Researcher: How can a small protein grip a site made largely of β-strands, where backbone groups need hydrogen-bond partners and greasy side chains need cover from water? The target is a FecR domain-containing protein from Methylovorus sp. MM2, and the binder is a 76-residue minibinder.

Target: MLALCFSHELLAATENLPAGKLKVVNGNVQIVRSGQSMSAKVGDYLNALDEIVTGPNSSAGITMQDDTLMSMGPNSRLALNQYAYDPVTNEGKLDASLIKGALRFISGIIGKTSPRSVAIRTPVSTIGIRGTDFIVEVPDGQ

Starting binder: DNILIIRVNEQGELEIIGPVSEPPELIIEGLSGRVVATVRFLSPTEAEITDADGNREIFTFNSPDDKPRIPPTEEQ

This is the structural model for those sequences.
């Protein structure tokens, strides 16, 4: 009964691939990874399960492997719950939570070819969207 | 251009803010994963909202205060 070992190895390899990259960093932007907070800079890679946090007067621009663009406004917290993208099949999954603040989302290949594979979560709901460009806003304390 | 804005208000409802130049289709799920509403734009100024029971209502964005609201049904 060793089939689980092969499945675990494949899953681990998928989890180690970068999900995206910071293209814009204005002001105070932090990446929270494995419980550790670090200052972000342009060119930093983002992994699945990372959180990105912007302070006051701050913003971030993120490009995912499938060309999805995410822009974060000030006082925002975004969690990358799950990300996978296969550039051969164009299949993928993007599941993110906007815990607070503002997020502009511009669909990449995943959202354009498999819109049901994109979910943007808020504290009160999950938003599935078939479109190219939208903003989600969550006030602090929700 | 007018970009769709989806805002959570203080009552825990989703406000849909238009008009929208390139309107998408929205599927809104509660925290349990059940669909509580879908939003389909008929034009940049008109959105059809279908609730979980299949009831449909058309909203027109005539002023900045015209914001259809979608309450979550399973909020804790």
């Amino acid at each position: 009964m060793l089939a689980l070992c092969f499945s675990h190895e494949l899953l681990a390899a998928t989890e180690n691939l970068p999900a995206g990259k910071l293209k814009v960093v204005n002001g105070n932007v932090q990446i929270v990874r494995s419980g550790q907070s670090m200052s972000a800079k342009v060119g930093d890679y983002l992994n699945a399960l990372d959180e990105i946090v912007t302070g006051p007067n701050s913003s971030a621009g993120i490009t995912m492997q499938d060309d999805t663009l995410m822009s974060m406004g000030p006082n925002s917290r975004l969690a990358l719950n799950q990300y996978a993208y296969d550039p051969v099949t164009n299949e993928g999954k993007l599941d993110a939570s906007l815990i607070k603040g503002a997020l502009r989302f511009i669909s990449g290949i995943i959202g354009k070819t498999s819109p049901r594979s994109v979910a943007i979560r808020t504290p009160v709901s999950t938003i599935g969207i078939r479109g190219t460009d939208f903003i989600v806003e969550v006030p602090d304390g929700q | 251009d007018n970009i769709l804005i989806i805002r959570v208000n203080e009552q825990g409802e989703l406000e849909i803010i238009g008009p929208v130049s390139e309107p998408p289709e929205l599927i809104i799920e509660g925290l349990s994963g059940r669909v509580v509403a879908t939003v389909r734009f008929l034009s940049p100024t008109e959105a059809e909202i279908t609730d979980a029971d299949g009831n449909r209502e058309i909203f027109t964005f005539n002023s900045p205060d015209d914001k259809p609201r979608i309450p979550p049904t399973e909020e804790q």

Modeller: All structures and binding changes here are computed predictions, not laboratory measurements. The binder's first strand pairs with the target around I135 and E137, and its third runs along target residues T126 to R130. Residues numbered above 100 are always the target's. Each trial is compared with the parent, the best design so far.

Researcher: Binder I28, in the third strand, rests against target I127. What does I28M do to the strength of the complex?

Modeller: Weakens it, in the prediction. Methionine leaves I127 and only grazes T126. A β-branched residue probably suits this strand better.

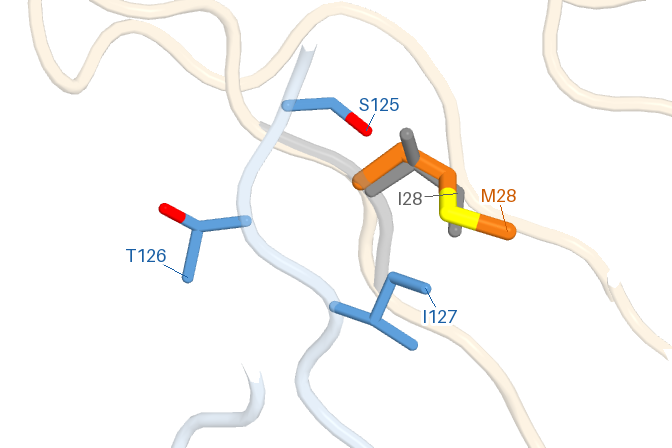
I28M near target S125, T126 and I127, with the old side chain gray, the new one orange and the target blue. The close-ups each come from a single predicted structure, whose polar contacts are dashed; the description keeps to bonds found in a majority of the models.

Researcher: Loop residue L31 touches target V124. Does L31M leave affinity intact?

Modeller: No, predicted affinity drops. Methionine still meets V124, so the contacts don't explain the loss.

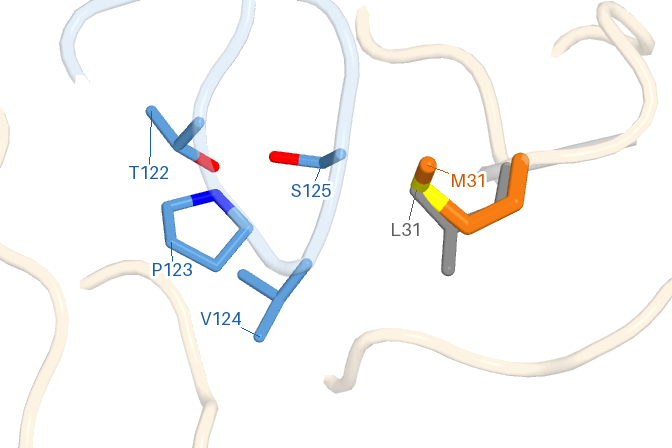
L31M beside target T122 to S125.

Researcher: V8, in the first strand, touches target T122, V124, V138 and P139, and its backbone bonds to E137. Your call on V8L: keep, cut or indifferent?

Modeller: Keep; predicted binding improves, and this becomes the parent. Leucine holds the backbone bond and trades T122 for P123. Its extra carbon probably fills this nonpolar patch better.

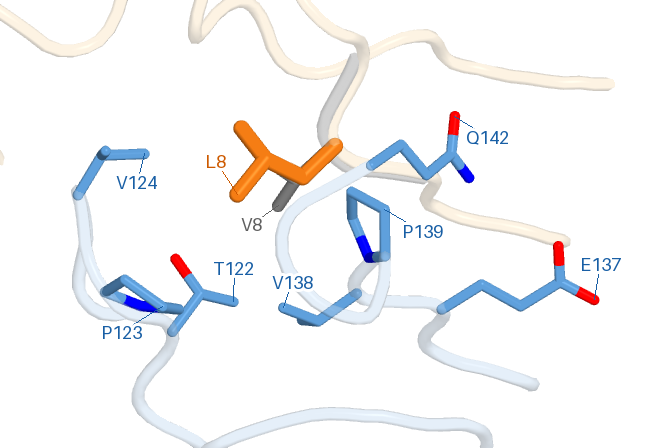
V8L among target T122 to V124 and E137 to P139.

Researcher: P72, in the binder's tail, lies against target V124 and S125. Might P72T bind more poorly?

Modeller: No, it should bind better, and it becomes the parent. Threonine touches the same residues, while binder I28 loses contact with I127. Perhaps removing proline's ring lets the tail settle more comfortably.

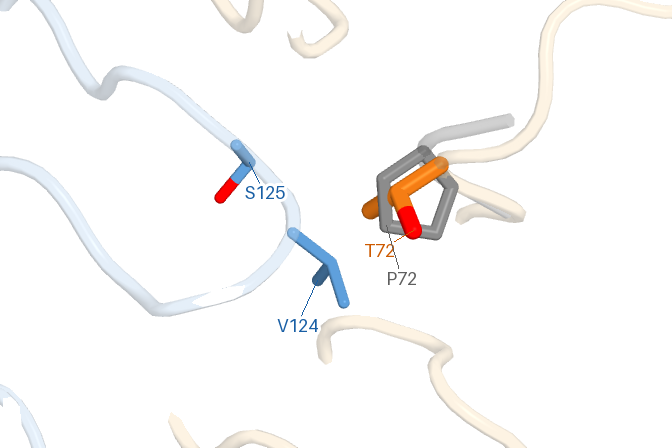
P72T beside target V124 and S125.

Researcher: L26, in the third strand, leans on target I129. Is L26M predicted to be the better binder?

Modeller: No, predicted worse. The I129 contact survives, though a more flexible chain may fit it less snugly.

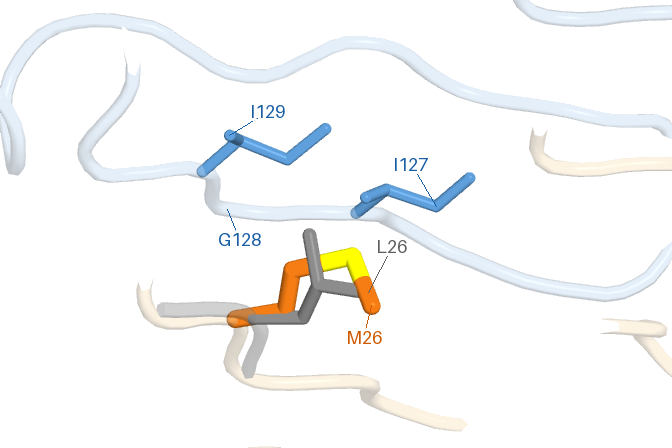
L26M beside target I127, G128 and I129.

Researcher: E29 makes a backbone hydrogen bond with target T126. Does E29Y compromise recognition?

Modeller: Yes, predicted recognition suffers. Tyrosine keeps the bond and adds contact with T126, and binder I28 regains I127. The contacts don't explain this; more contact need not mean a better design.

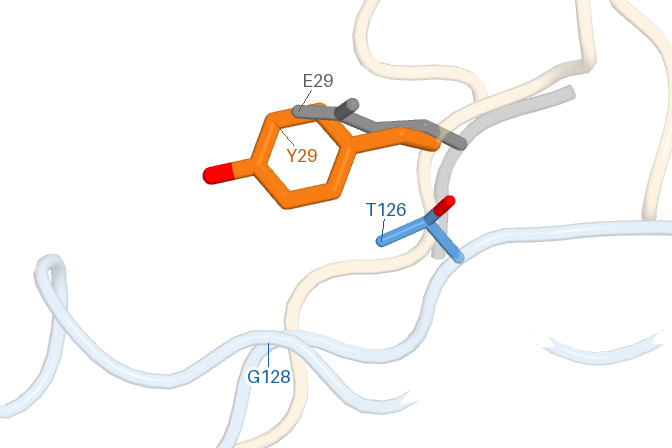
E29Y near target T126 and G128.

Researcher: P24, in the third strand, touches target I129. What does P24F do to the complex?

Modeller: Strengthens it, as modelled, giving a new parent. Phenylalanine reaches I129, G131, D133 and F134, and binder E22 now hydrogen-bonds to the backbone of T132 and D133. The ring probably covers nonpolar surface between the two target strands that proline cannot reach.

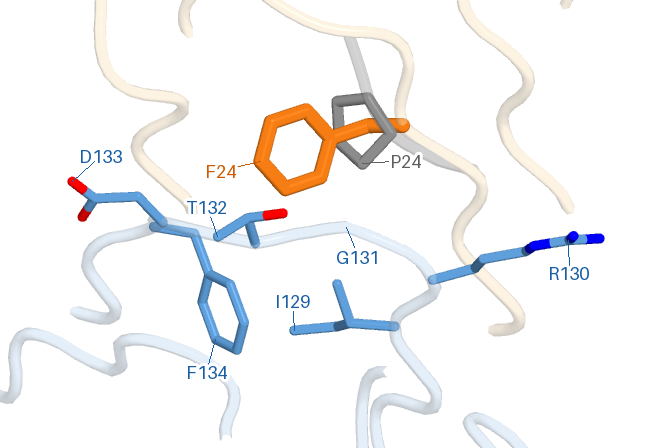
P24F beside target I129 to F134.

Researcher: R7, in the first strand, forms a salt bridge with target E137. Does R7N leave affinity intact?

Modeller: Yes, predicted affinity holds, and the parent keeps arginine. Asparagine touches E137 without the bridge, suggesting that the charge pair adds little.

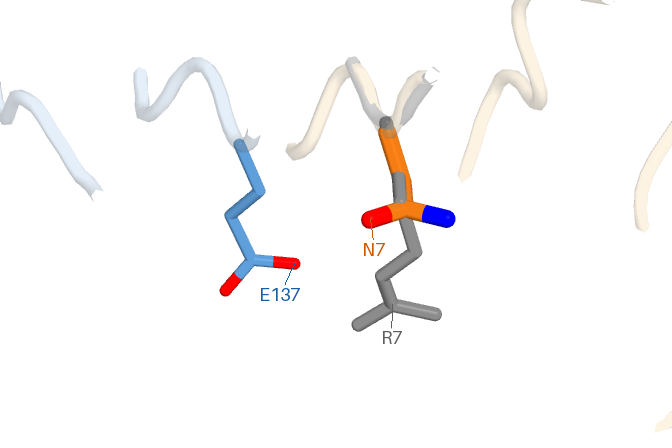
R7N beside target E137.

Researcher: E25 lies against target R130, and their backbones hydrogen-bond. Keep E25D, cut it, or indifferent?

Modeller: Cut; predicted binding worsens. Both interactions remain and binder F24 gains contact with R130, but binder E22 loses its hold on T132. The shorter side chain may shift this edge of the interface.

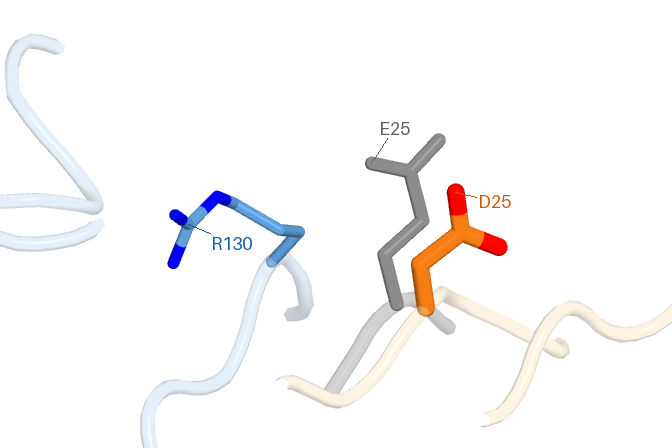
E25D beside target R130.

Researcher: Loop residue S21 has no lasting contact with the target. Might S21A bind more poorly?

Modeller: No, binding should be similar, so the parent stands. Alanine makes no lasting contact either.

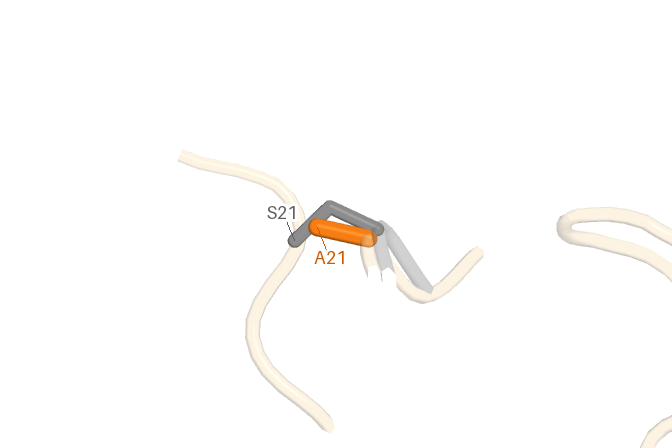
S21A, with no target residue close enough to draw.

Researcher: L4, just before the first strand, sits against target F134 and pairs backbones with I135. Is L4M predicted to bind better?

Modeller: No, predicted far worse. The backbone bond persists, but the F134 contact goes, and binder E22 loses some interactions with T132 and D133. Leucine's branched tip likely braces this corner against the aromatic ring.

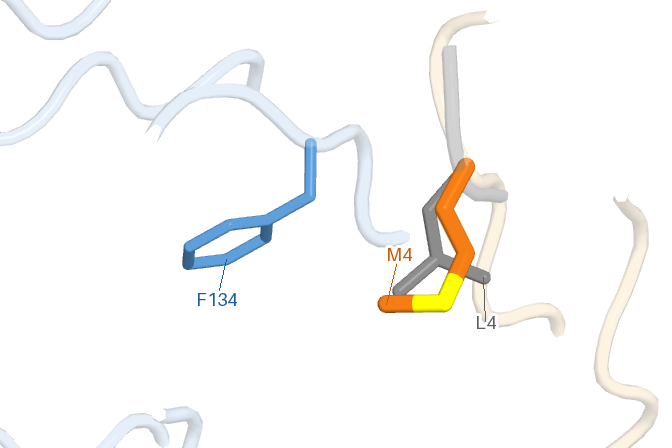
L4M beside target F134.

Researcher: Loop residue E22 touches target T132 and hydrogen-bonds to it and to the D133 backbone. Does E22D compromise recognition?

Modeller: No, predicted recognition is unaffected, and the parent stays. Aspartate loses the bonds and only brushes T132, so those bonds appear dispensable.

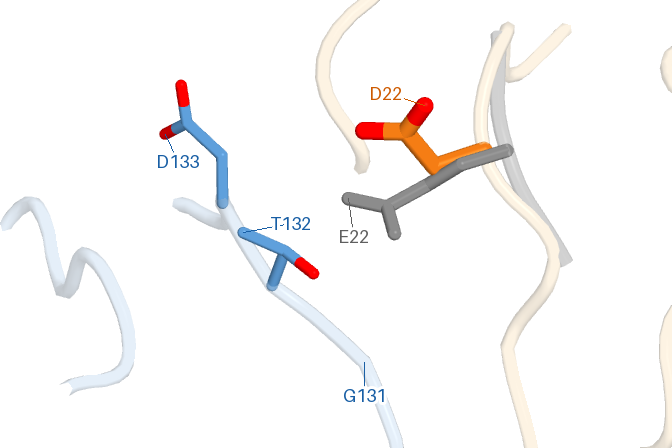
E22D near target G131, T132 and D133.

Researcher: What does E22R, reversing the charge of that same bonded glutamate, do to the complex?

Modeller: Nothing notable in the prediction, so glutamate stays. Arginine rests against T132 without the hydrogen bonds. Negative charge seems unnecessary here.

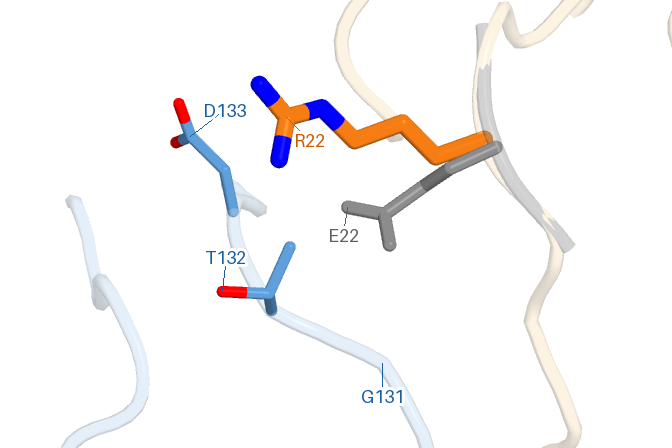
E22R near target G131, T132 and D133.

Researcher: Does E22N, a neutral amide at the same T132 contact, leave affinity intact?

Modeller: No, predicted affinity drops. Asparagine just skims T132, but so does the tolerated aspartate, so the contacts leave the difference unexplained.

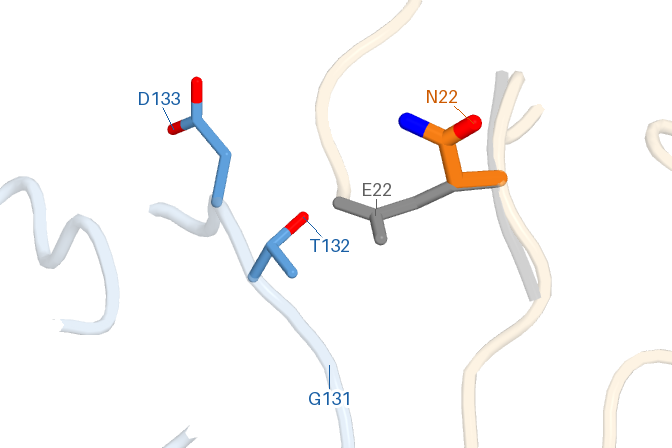
E22N near target G131, T132 and D133.

Researcher: T72 touches target V124 and S125. What is your call on T72V?

Modeller: Indifferent; predicted binding is flat, and threonine stays. Valine keeps both contacts, and binder T73 reaches V124. The earlier gain therefore probably comes from a branched shape or from losing proline, rather than from the hydroxyl.

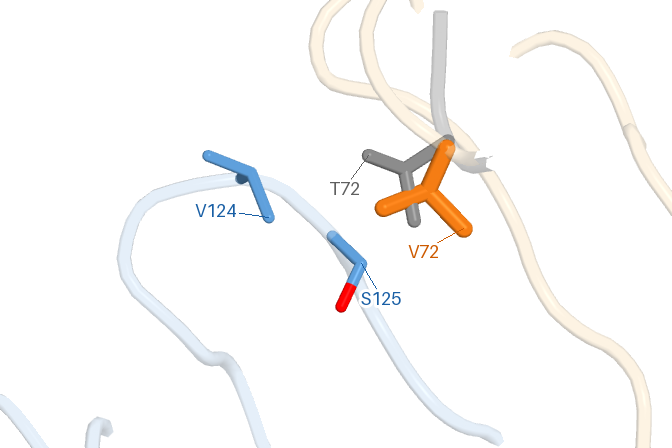
T72V beside target V124 and S125.

Researcher: I27, in the third strand, pairs its backbone with target G128. Might I27A bind more poorly?

Modeller: No, it should bind similarly, and the parent is unchanged. Alanine makes the same bond, which needs no particular side chain.

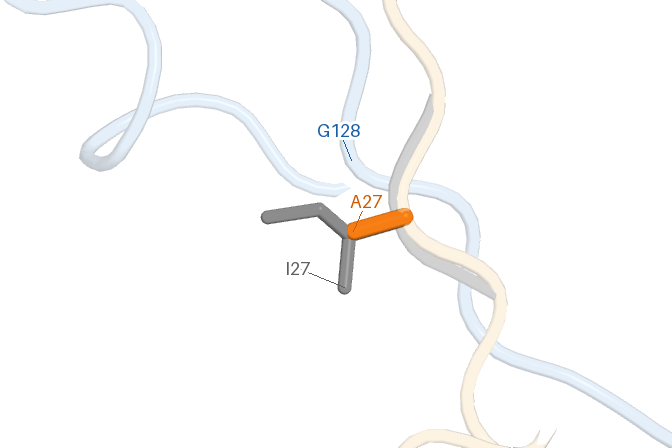
I27A beside target G128.

Researcher: Back to L31, against target V124. Is L31Q predicted to be the better binder?

Modeller: No, predicted comparable, so leucine stays. Glutamine keeps the V124 contact and hydrogen-bonds to the P123 backbone. That bond may offset a cost of losing leucine that methionine cannot.

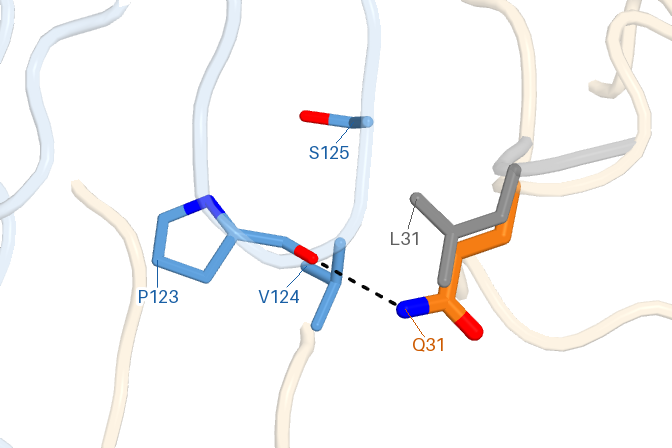
L31Q beside target P123, V124 and S125.

Researcher: In this parent, I28 only grazes target S125 and T126. Does I28Y compromise recognition?

Modeller: Yes, severely, in the prediction. Tyrosine hardly meets T126, and losses spread: binder I3 leaves D133, L8 leaves V138, and E22 loses its bond to the T132 backbone. As methionine also fares worse, isoleucine may support the binder's own shape, which a bulky ring could distort.

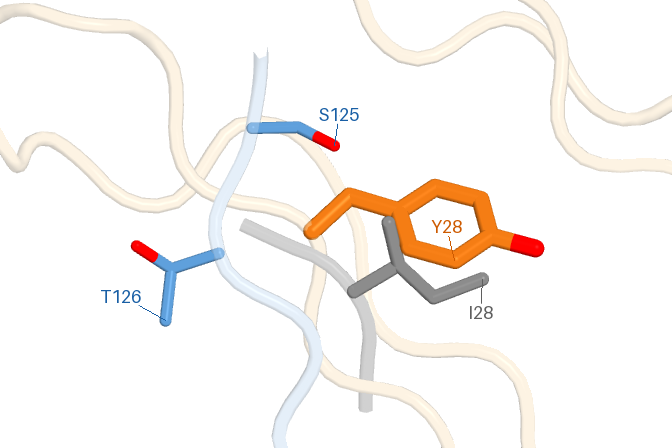
I28Y near target S125 and T126.

Researcher: Which design comes out best?

Modeller: V8L+P72T+P24F, predicted to bind far better than the start, with a confidently modelled interface.

Final binder: DNILIIRLNEQGELEIIGPVSEPFELIIEGLSGRVVATVRFLSPTEAEITDADGNREIFTFNSPDDKPRIPTTEEQ

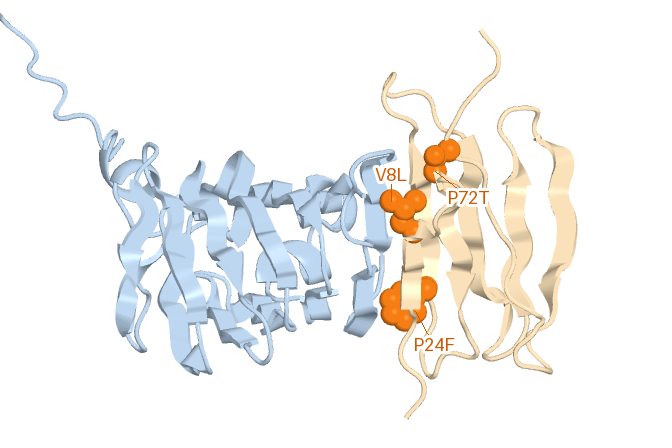
The final complex, with the target pale blue, the binder pale orange and the changed side chains as orange spheres.

Researcher: What does this target want from a binder?

Modeller: The predictions favor backbone pairing on two sides: binder positions 4, 6 and 8 with target I135 and E137, and positions 25, 27 and 29 with R130, G128 and T126. Around that frame they favor well-fitted nonpolar side chains: leucine at 4 against F134, leucine at 8 by V124, V138 and P139, phenylalanine at 24 across I129 and F134, and leucine at 26 on I129. Position 28 prefers isoleucine despite little direct contact, and 72 does better with threonine or valine than with proline.

The salt bridge at 7 and the hydrogen bonds at 22 look optional; 21 and 27 accept alanine, and 31 accepts glutamine. The predictions argue against methionine at 4, 26, 28 or 31, tyrosine at 28 or 29, aspartate at 25 and asparagine at 22.